Changing a nanobody against a Methylobacterium DUF6894 protein

A glutamate on a helix is the landmark of this site on the target, a DUF6894 family protein from Methylobacterium. Beside it lie a hydrophobic patch and an acidic loop. The binder is a nanobody, numbered sequentially along its chain rather than by an antibody scheme. All structures and changes in binding here are computed, not measured.

Target sequence: MPRFFIDTDDGRMTVTDEDGYELANVRAARDLAVRALCEMTQGDPGPADRRALSARVRSADGRTLYSVALTLTGEWWTAPHAA

Starting binder: QVQLQESGGGLVQAGGSLRLSCAASGNISSIQNMGWYRQAPGKERELVASITPGGRTGYADSVKGRFTISRDNAKNTVYLQMNSLKPEDTAVYYCAASETFRFPLHSIREEDWDYWGQGTQVTVSS

At the start, the binder's CDR2 loop surrounds that glutamate, target Glu39. In CDR3, Phe101 and Phe103 cover the hydrophobic patch, while His106 and Ser107 meet the acidic loop around target Asp19. Every change is in the binder, and each mutant is compared with the parent, the best design so far.

The first mutant is Ser29Thr + Gln32Arg + Gly54Lys + Phe101Pro. On the target, Ser29 bonds backbone to backbone with Asp44, Gln32 grazes the helix, Gly54's backbone bonds to Glu39, and Phe101 rests on Ala36, Glu39 and Met40. With these changes in place, predicted binding falls sharply. No reliable pose emerges. Proline may both remove helix packing and distort CDR3, though any of the changes could contribute.

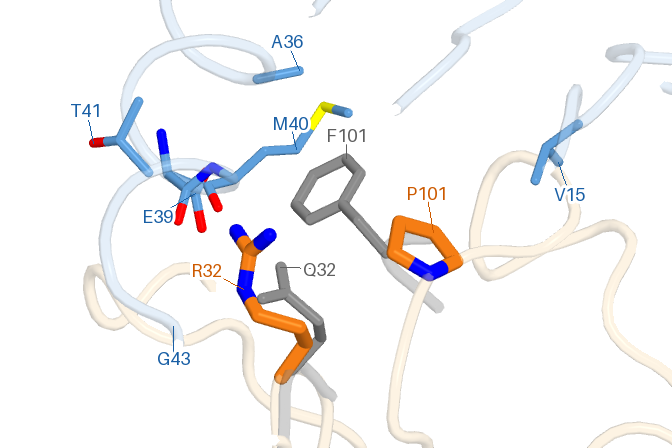
Phe101Pro and Gln32Arg on the parent's pose near target Glu39 and Met40, with old side chains gray, new ones orange and target residues blue. In every panel, a dashed line is a polar contact in that particular model; the discussion ignores those that don't recur across predictions.

Gly54Asn + Arg56Ile + Phe101Ile + Leu105Pro also replaces Gly54 and Phe101, along with Arg56, which forms a salt bridge with target Glu39, and Leu105, which has no steady contact. If these changes were made, binding would probably be improved. The pose shifts. Asn54 lies against target Glu39, bonding through its backbone to Arg35 and Glu39 and through its side chain to Gln42. Ile56 packs against target Leu32 and Arg35, Ile101 meets Glu39, Met40 and Gln42, and Pro105 brushes Tyr21. Binder Thr57 gains a backbone bond to target Tyr21. The new packing and hydrogen bonds seem to outweigh the lost salt bridge, and this mutant becomes the parent.

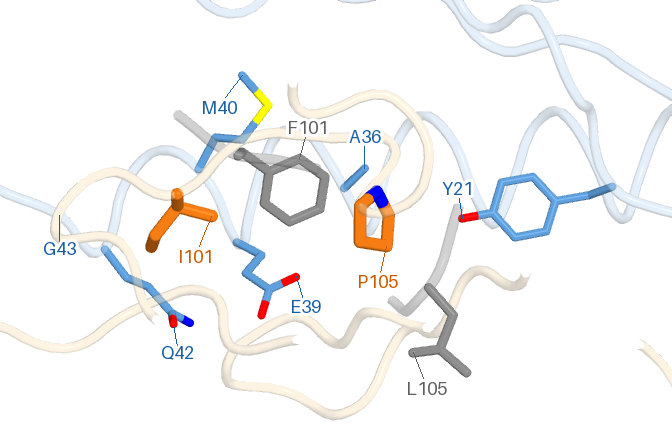
Phe101Ile and Leu105Pro with target Tyr21, Glu39, Met40 and Gln42.

Asn54Gly + His106Ser removes that asparagine and a histidine that bonds to target Asp17 and lies against Asp19 and Tyr21. If the pair is introduced, the predicted verdict is impairment. Gly54 keeps the backbone bonds but loses the Glu39 packing and the Gln42 bond, and Ser106 only grazes target Asp19. Both replacements are probably too small to fill their places.

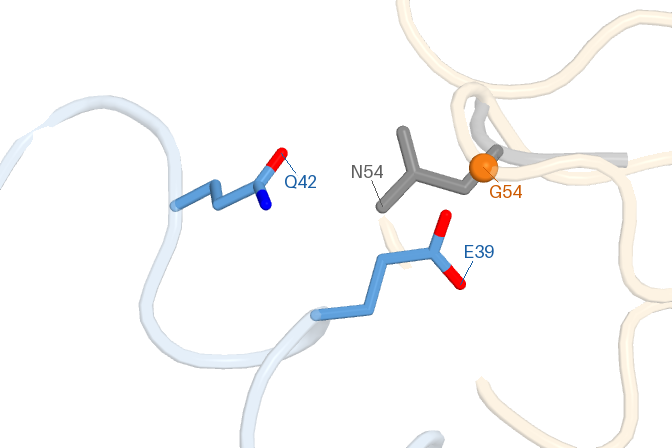
Asn54Gly beside target Glu39 and Gln42.

Ile101Glu + His106Asn changes the same histidine and the isoleucine lying on target Glu39, Met40 and Gln42. Once this variant is adopted, the binder is expected to hold far more loosely. The model cannot place it with confidence. A carboxylate beside target Glu39 is likely repelled, and asparagine offers the acidic loop less surface than a ring.

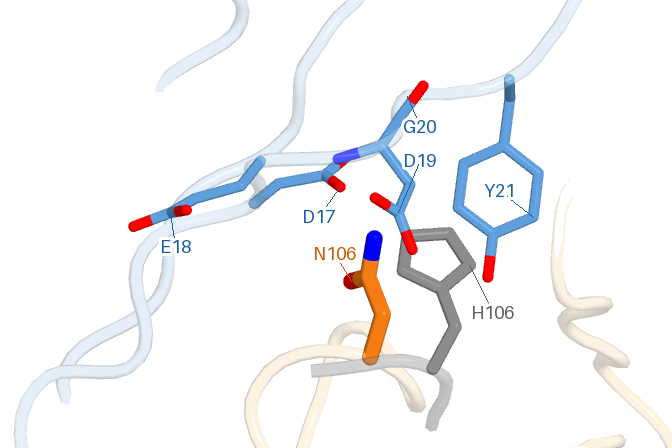
His106Asn on the parent's pose, by target Asp17, Asp19 and Tyr21.

In Gln32Asn + Asn54Gly + Glu99Lys + Pro105Leu, only Asn54 has substantial contacts, on the target helix; Pro105 skims target Tyr21 and the others touch nothing steadily. This variant should, by prediction, bind much less tightly than the parent. Gly54 retains just its backbone bond to target Glu39, and Thr57 lets go of target Tyr21. Asn32 and Lys99 stay out of contact and Leu105 still skims Tyr21, so any effect from them is probably indirect.

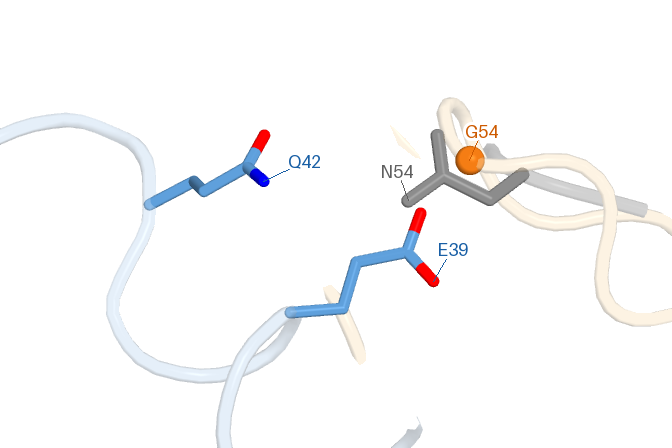
Asn54Gly with target Glu39 and Gln42.

Asn54Gln + Thr57Leu lengthens the amide at the helix and replaces the threonine whose backbone bonds to target Tyr21. With both in place, modelled binding falls. Leu57 keeps that bond, and Gln54 still engages target Glu39 and Gln42 but loses the backbone bond to Arg35. The longer side chain may seat CDR2 less well, although leucine could share the blame.

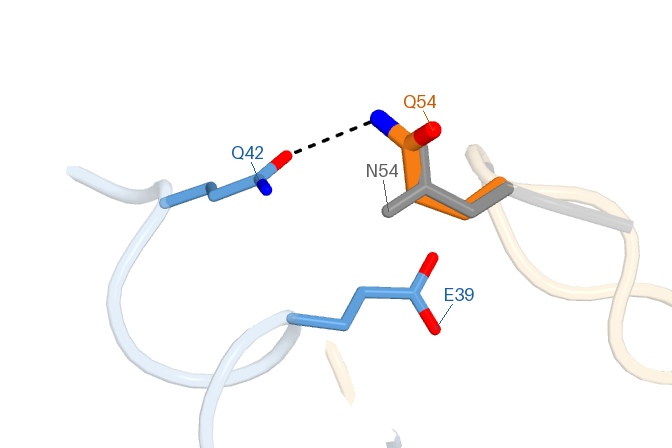
Asn54Gln next to target Glu39 and Gln42.

Asn54Asp + Tyr59Leu + Phe103Leu + Pro105Leu alters Asn54, the light contacts of Tyr59 and Pro105 with target Asp19 and Tyr21, and Phe103. That ring sits among target Ile6, Thr8, Tyr21, Leu32 and Ala36, its backbone bonded to Thr8. If these changes were made, binding would probably be badly compromised. No dependable pose results. Leucine may underfill the hydrophobic patch, while aspartate brings negative charge toward target Glu39.

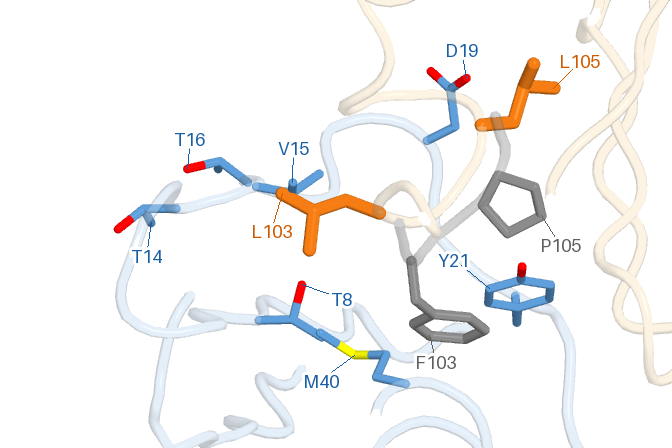
Phe103Leu and Pro105Leu on the parent's pose, near target Thr8, Val15 and Tyr21.

Thr52Val + Pro53Ala + Ile56Val + Phe103Leu replaces the same ring and reworks CDR2, where Thr52 bonds to target Glu39, Pro53 grazes it, and Ile56 covers Leu32 and Arg35. If the set is introduced, the computed verdict is severe impairment. The complex has no trustworthy pose. Valine lacks threonine's hydroxyl, and the other changes all shrink nonpolar side chains, so several losses may add up.

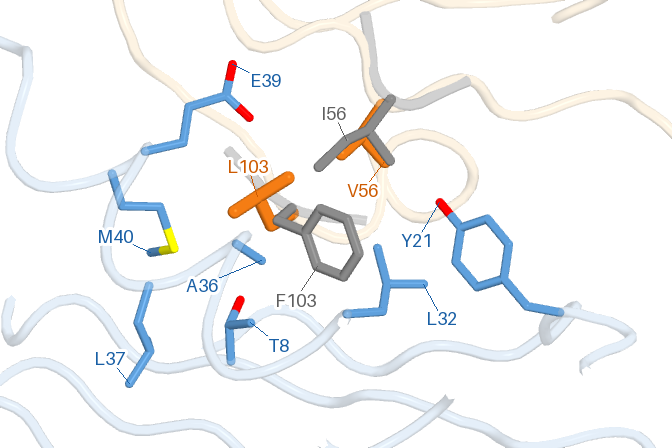
Phe103Leu and Ile56Val on the parent's pose, with target Tyr21, Leu32 and Ala36.

Ile28Thr + Ile101Thr swaps one isoleucine with no steady contact and another on target Glu39, Met40 and Gln42. Once it is adopted, the binder is predicted to bind more tightly. Thr28 stays out of contact, Thr101 keeps Glu39 and Met40, and binder Thr52 and Pro53 now press on Glu39. A smaller residue at 101 may let CDR2 settle closer, though the contacts explain the gain only partly. Both changes carry forward.

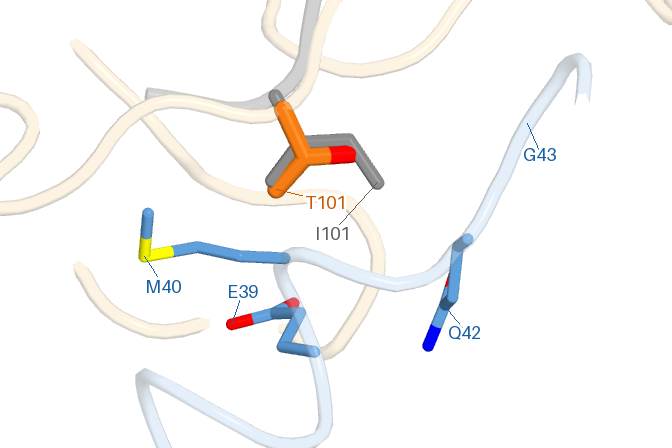
Ile101Thr against target Glu39, Met40 and Gln42.

In Thr100Ser + Ser107Val, the old threonine just reaches target Asp10, and the old serine bonds to the backbone of target Thr16 and Glu18. This variant is expected to bind far less tightly than the parent. Its pose is unresolved. Valine cannot make the serine's bonds and may crowd the loop.

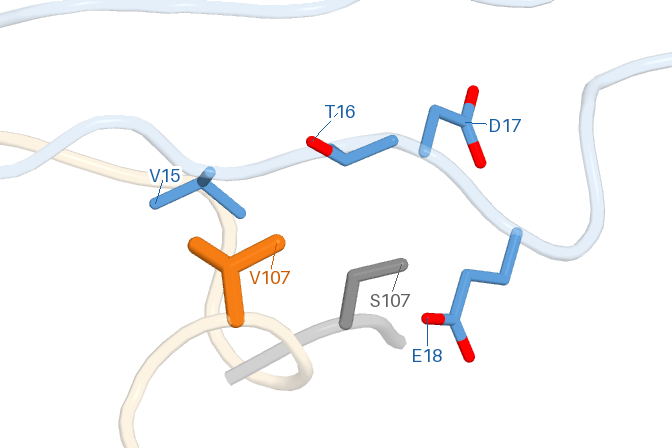
Ser107Val on the parent's pose, beside target Val15 through Glu18.

Pro53Asn + Tyr59Asp + Phe103Leu + Ser107Thr changes that serine, Pro53 on target Glu39, Tyr59 at the edge of target Asp19, and Phe103 in the hydrophobic patch. With these in place, predicted binding drops steeply. Again no pose is credible. The smaller side chain at 103 and a new acid near Asp19 are both plausible causes.

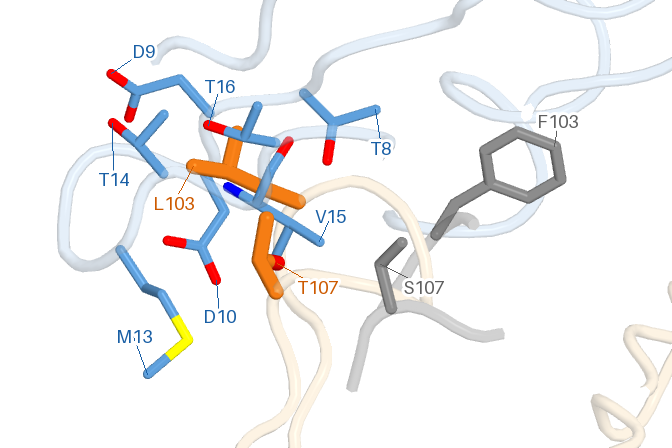
Phe103Leu and Ser107Thr on the parent's pose, near target Thr8, Met13 and Val15.

Asn54Ser + Thr101Ile + Pro104Thr + Asp112Ser alters residues resting on the target's Glu39 (Asn54), Glu39 and Met40 (Thr101), Asp17 and Tyr21 (Pro104), and Met13 (Asp112). If these changes were made, binding would probably be heavily compromised. The model finds no convincing arrangement. An earlier parent carried Ile101, so suspicion falls more on the others, especially the loss of a proline that may brace CDR3.

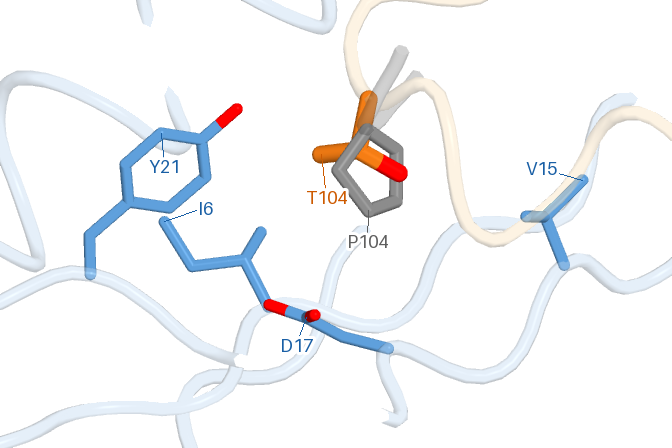
Pro104Thr on the parent's pose, among target Ile6, Val15, Asp17 and Tyr21.

His106Val + Asp112Tyr replaces the histidine that bonds to target Asp17 and covers Asp19 and Tyr21, plus the aspartate against target Met13. If the pair is introduced, the predicted verdict is strong impairment. No firm pose is found. Valine has no side-chain donor for the acidic loop, and tyrosine may be too bulky at 112.

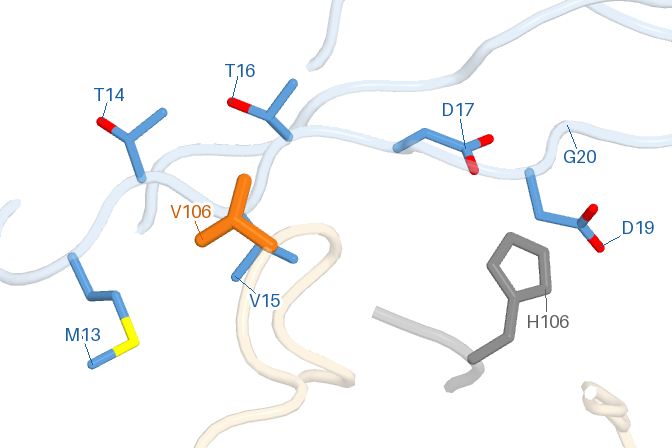
His106Val on the parent's pose, by target Asp17, Asp19 and Gly20.

Thr101Tyr + Arg102Ile changes neighbours lying on target Glu39 and Met40, and on target Met13, respectively. Once this variant is adopted, the modelled binder holds more tightly. Tyr101 keeps the helix packing and adds a hydrogen bond to Glu39, while Ile102 covers Val15 as well as Met13. Binder Asn54 regains its bond to target Arg35, although binder Lys64 loses a salt bridge to Asp19. A ring bearing a donor and a nonpolar neighbour appear to suit these surfaces, and the mutant becomes the parent.

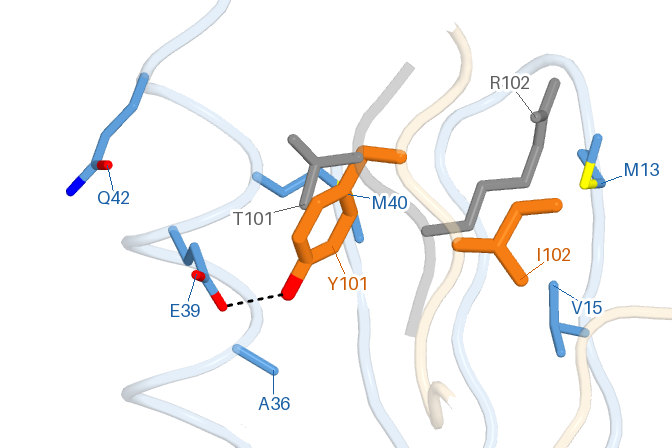
Thr101Tyr and Arg102Ile with target Met13, Val15, Glu39 and Met40.

In Pro53Glu + Ser107Gly, the proline rests on target Glu39 and the serine now only skirts target Val15 through Glu18. This variant should bind much less tightly than the parent in the model. Glu53 sits close to the like-charged Glu39, and Gly107 merely brushes Val15. Binder Thr52 and Asn54 lose their bonds to Glu39, suggesting that repulsion unseats CDR2.

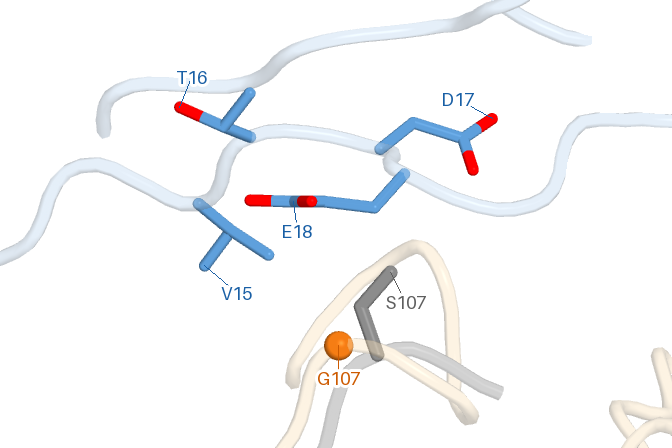
Ser107Gly alongside target Val15 through Glu18.

Thr52Val + Tyr101Ser replaces residues that each hydrogen-bond to target Glu39, the tyrosine also covering Met40. With both in place, computed binding falls a long way. The pose becomes uncertain. Valine cannot donate to the glutamate, and serine is probably too short to stand in for tyrosine.

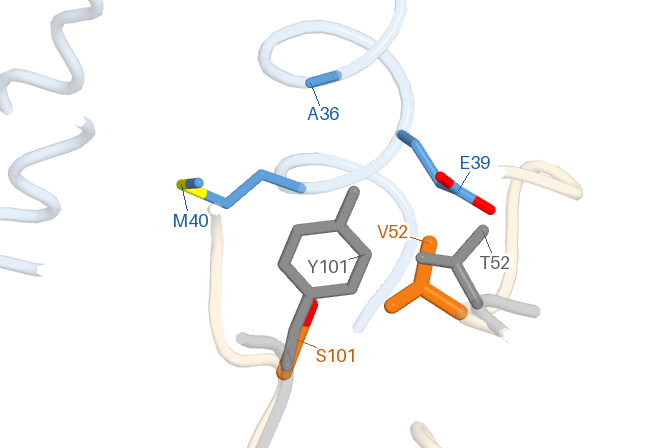
Tyr101Ser and Thr52Val on the parent's pose, around target Ala36, Glu39 and Met40.

Ile102Val + Phe103Trp trims the residue on target Met13 and Val15 and enlarges the one among target Ile6, Thr8, Leu32 and Ala36. If these changes were made, binding would probably be greatly compromised. No pose is well supported. Tryptophan may overfill a space that fits phenylalanine, while valine offers less packing.

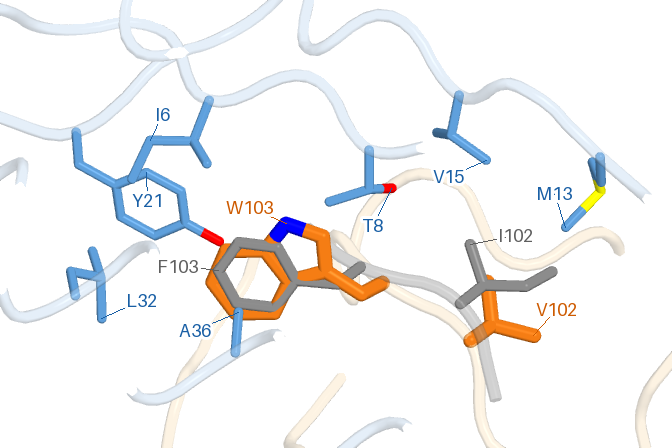
Phe103Trp and Ile102Val among target Ile6, Thr8, Met13, Val15 and Leu32.

Asn54Thr + Gly55Asn + Tyr101Gly + Ile102Asn changes Asn54 and Tyr101, both bonded to the target helix, Gly55, which grazes it, and Ile102 on target Met13 and Val15. If the set is introduced, the expected verdict is major impairment. Thr54 bonds to target Arg35 and Glu39 but not Gln42, and Asn55 skims Arg35. Gly101 hardly reaches Met40, Asn102 keeps only Met13, and Thr57 releases target Tyr21. Lost CDR3 packing is a likely cause.

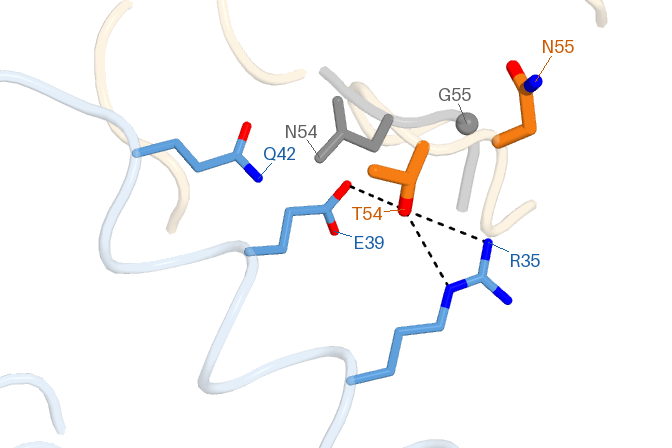
Asn54Thr and Gly55Asn near target Arg35, Glu39 and Gln42.

Asn54Asp + Ile56Leu charges the residue bonded to target Arg35, Glu39 and Gln42, and reshapes the one on Leu32 and Arg35. Once it is adopted, the binder is predicted to bind far more loosely. Leu56 keeps the same partners. Asp54 gains a salt bridge to Arg35 but lies against Glu39, which loses its bonds from binder residues 52, 54 and 101; Thr57 also loses target Tyr21. Repulsion seems to cost more than the salt bridge returns.

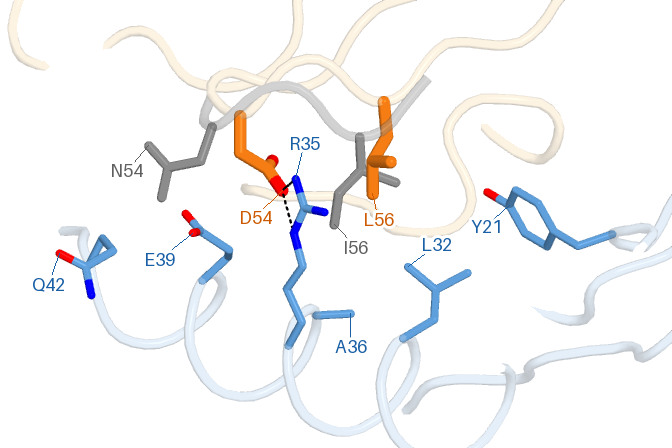
Asn54Asp and Ile56Leu with target Leu32, Arg35, Glu39 and Gln42.

The best design overall carries Ile28Thr + Gly54Asn + Arg56Ile + Phe101Tyr + Arg102Ile + Leu105Pro. It is predicted to bind far better than the start, with a confidently modelled interface.

Final binder: QVQLQESGGGLVQAGGSLRLSCAASGNTSSIQNMGWYRQAPGKERELVASITPNGITGYADSVKGRFTISRDNAKNTVYLQMNSLKPEDTAVYYCAASETYIFPPHSIREEDWDYWGQGTQVTVSS

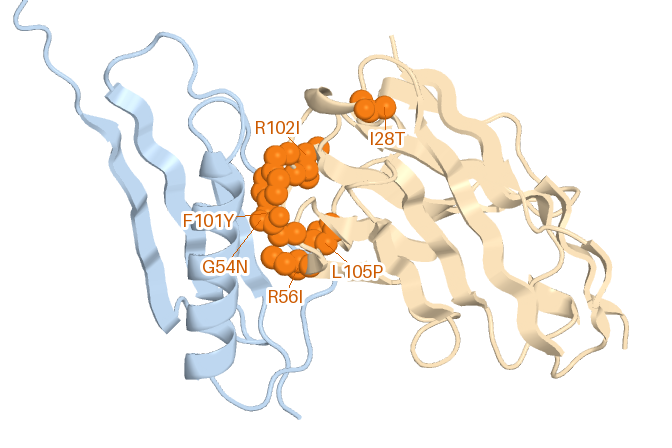
The whole final complex, target pale blue and binder pale orange, with side chains that differ from the start as orange spheres.

The predictions favor surrounding target Glu39 with neutral hydrogen-bond donors: binder Thr52, Asn54 and Tyr101, with Pro53 packed alongside. Position 101 also accommodates isoleucine or threonine. The nonpolar surfaces favor isoleucine at 56 for target Leu32 and Arg35, isoleucine at 102 for Met13 and Val15, and phenylalanine at 103 between strand and helix. Around target Asp17 and Tyr21, they favor Pro104, His106 and the backbone bond from Thr57.

They disfavor acids at binder positions 53, 54 and 101, very small residues at 101, leucine or tryptophan at 103, and the loss of Thr52's hydroxyl or His106's ring. Every mutant combines changes, so these preferences are inferences from recurring patterns and modelled contacts.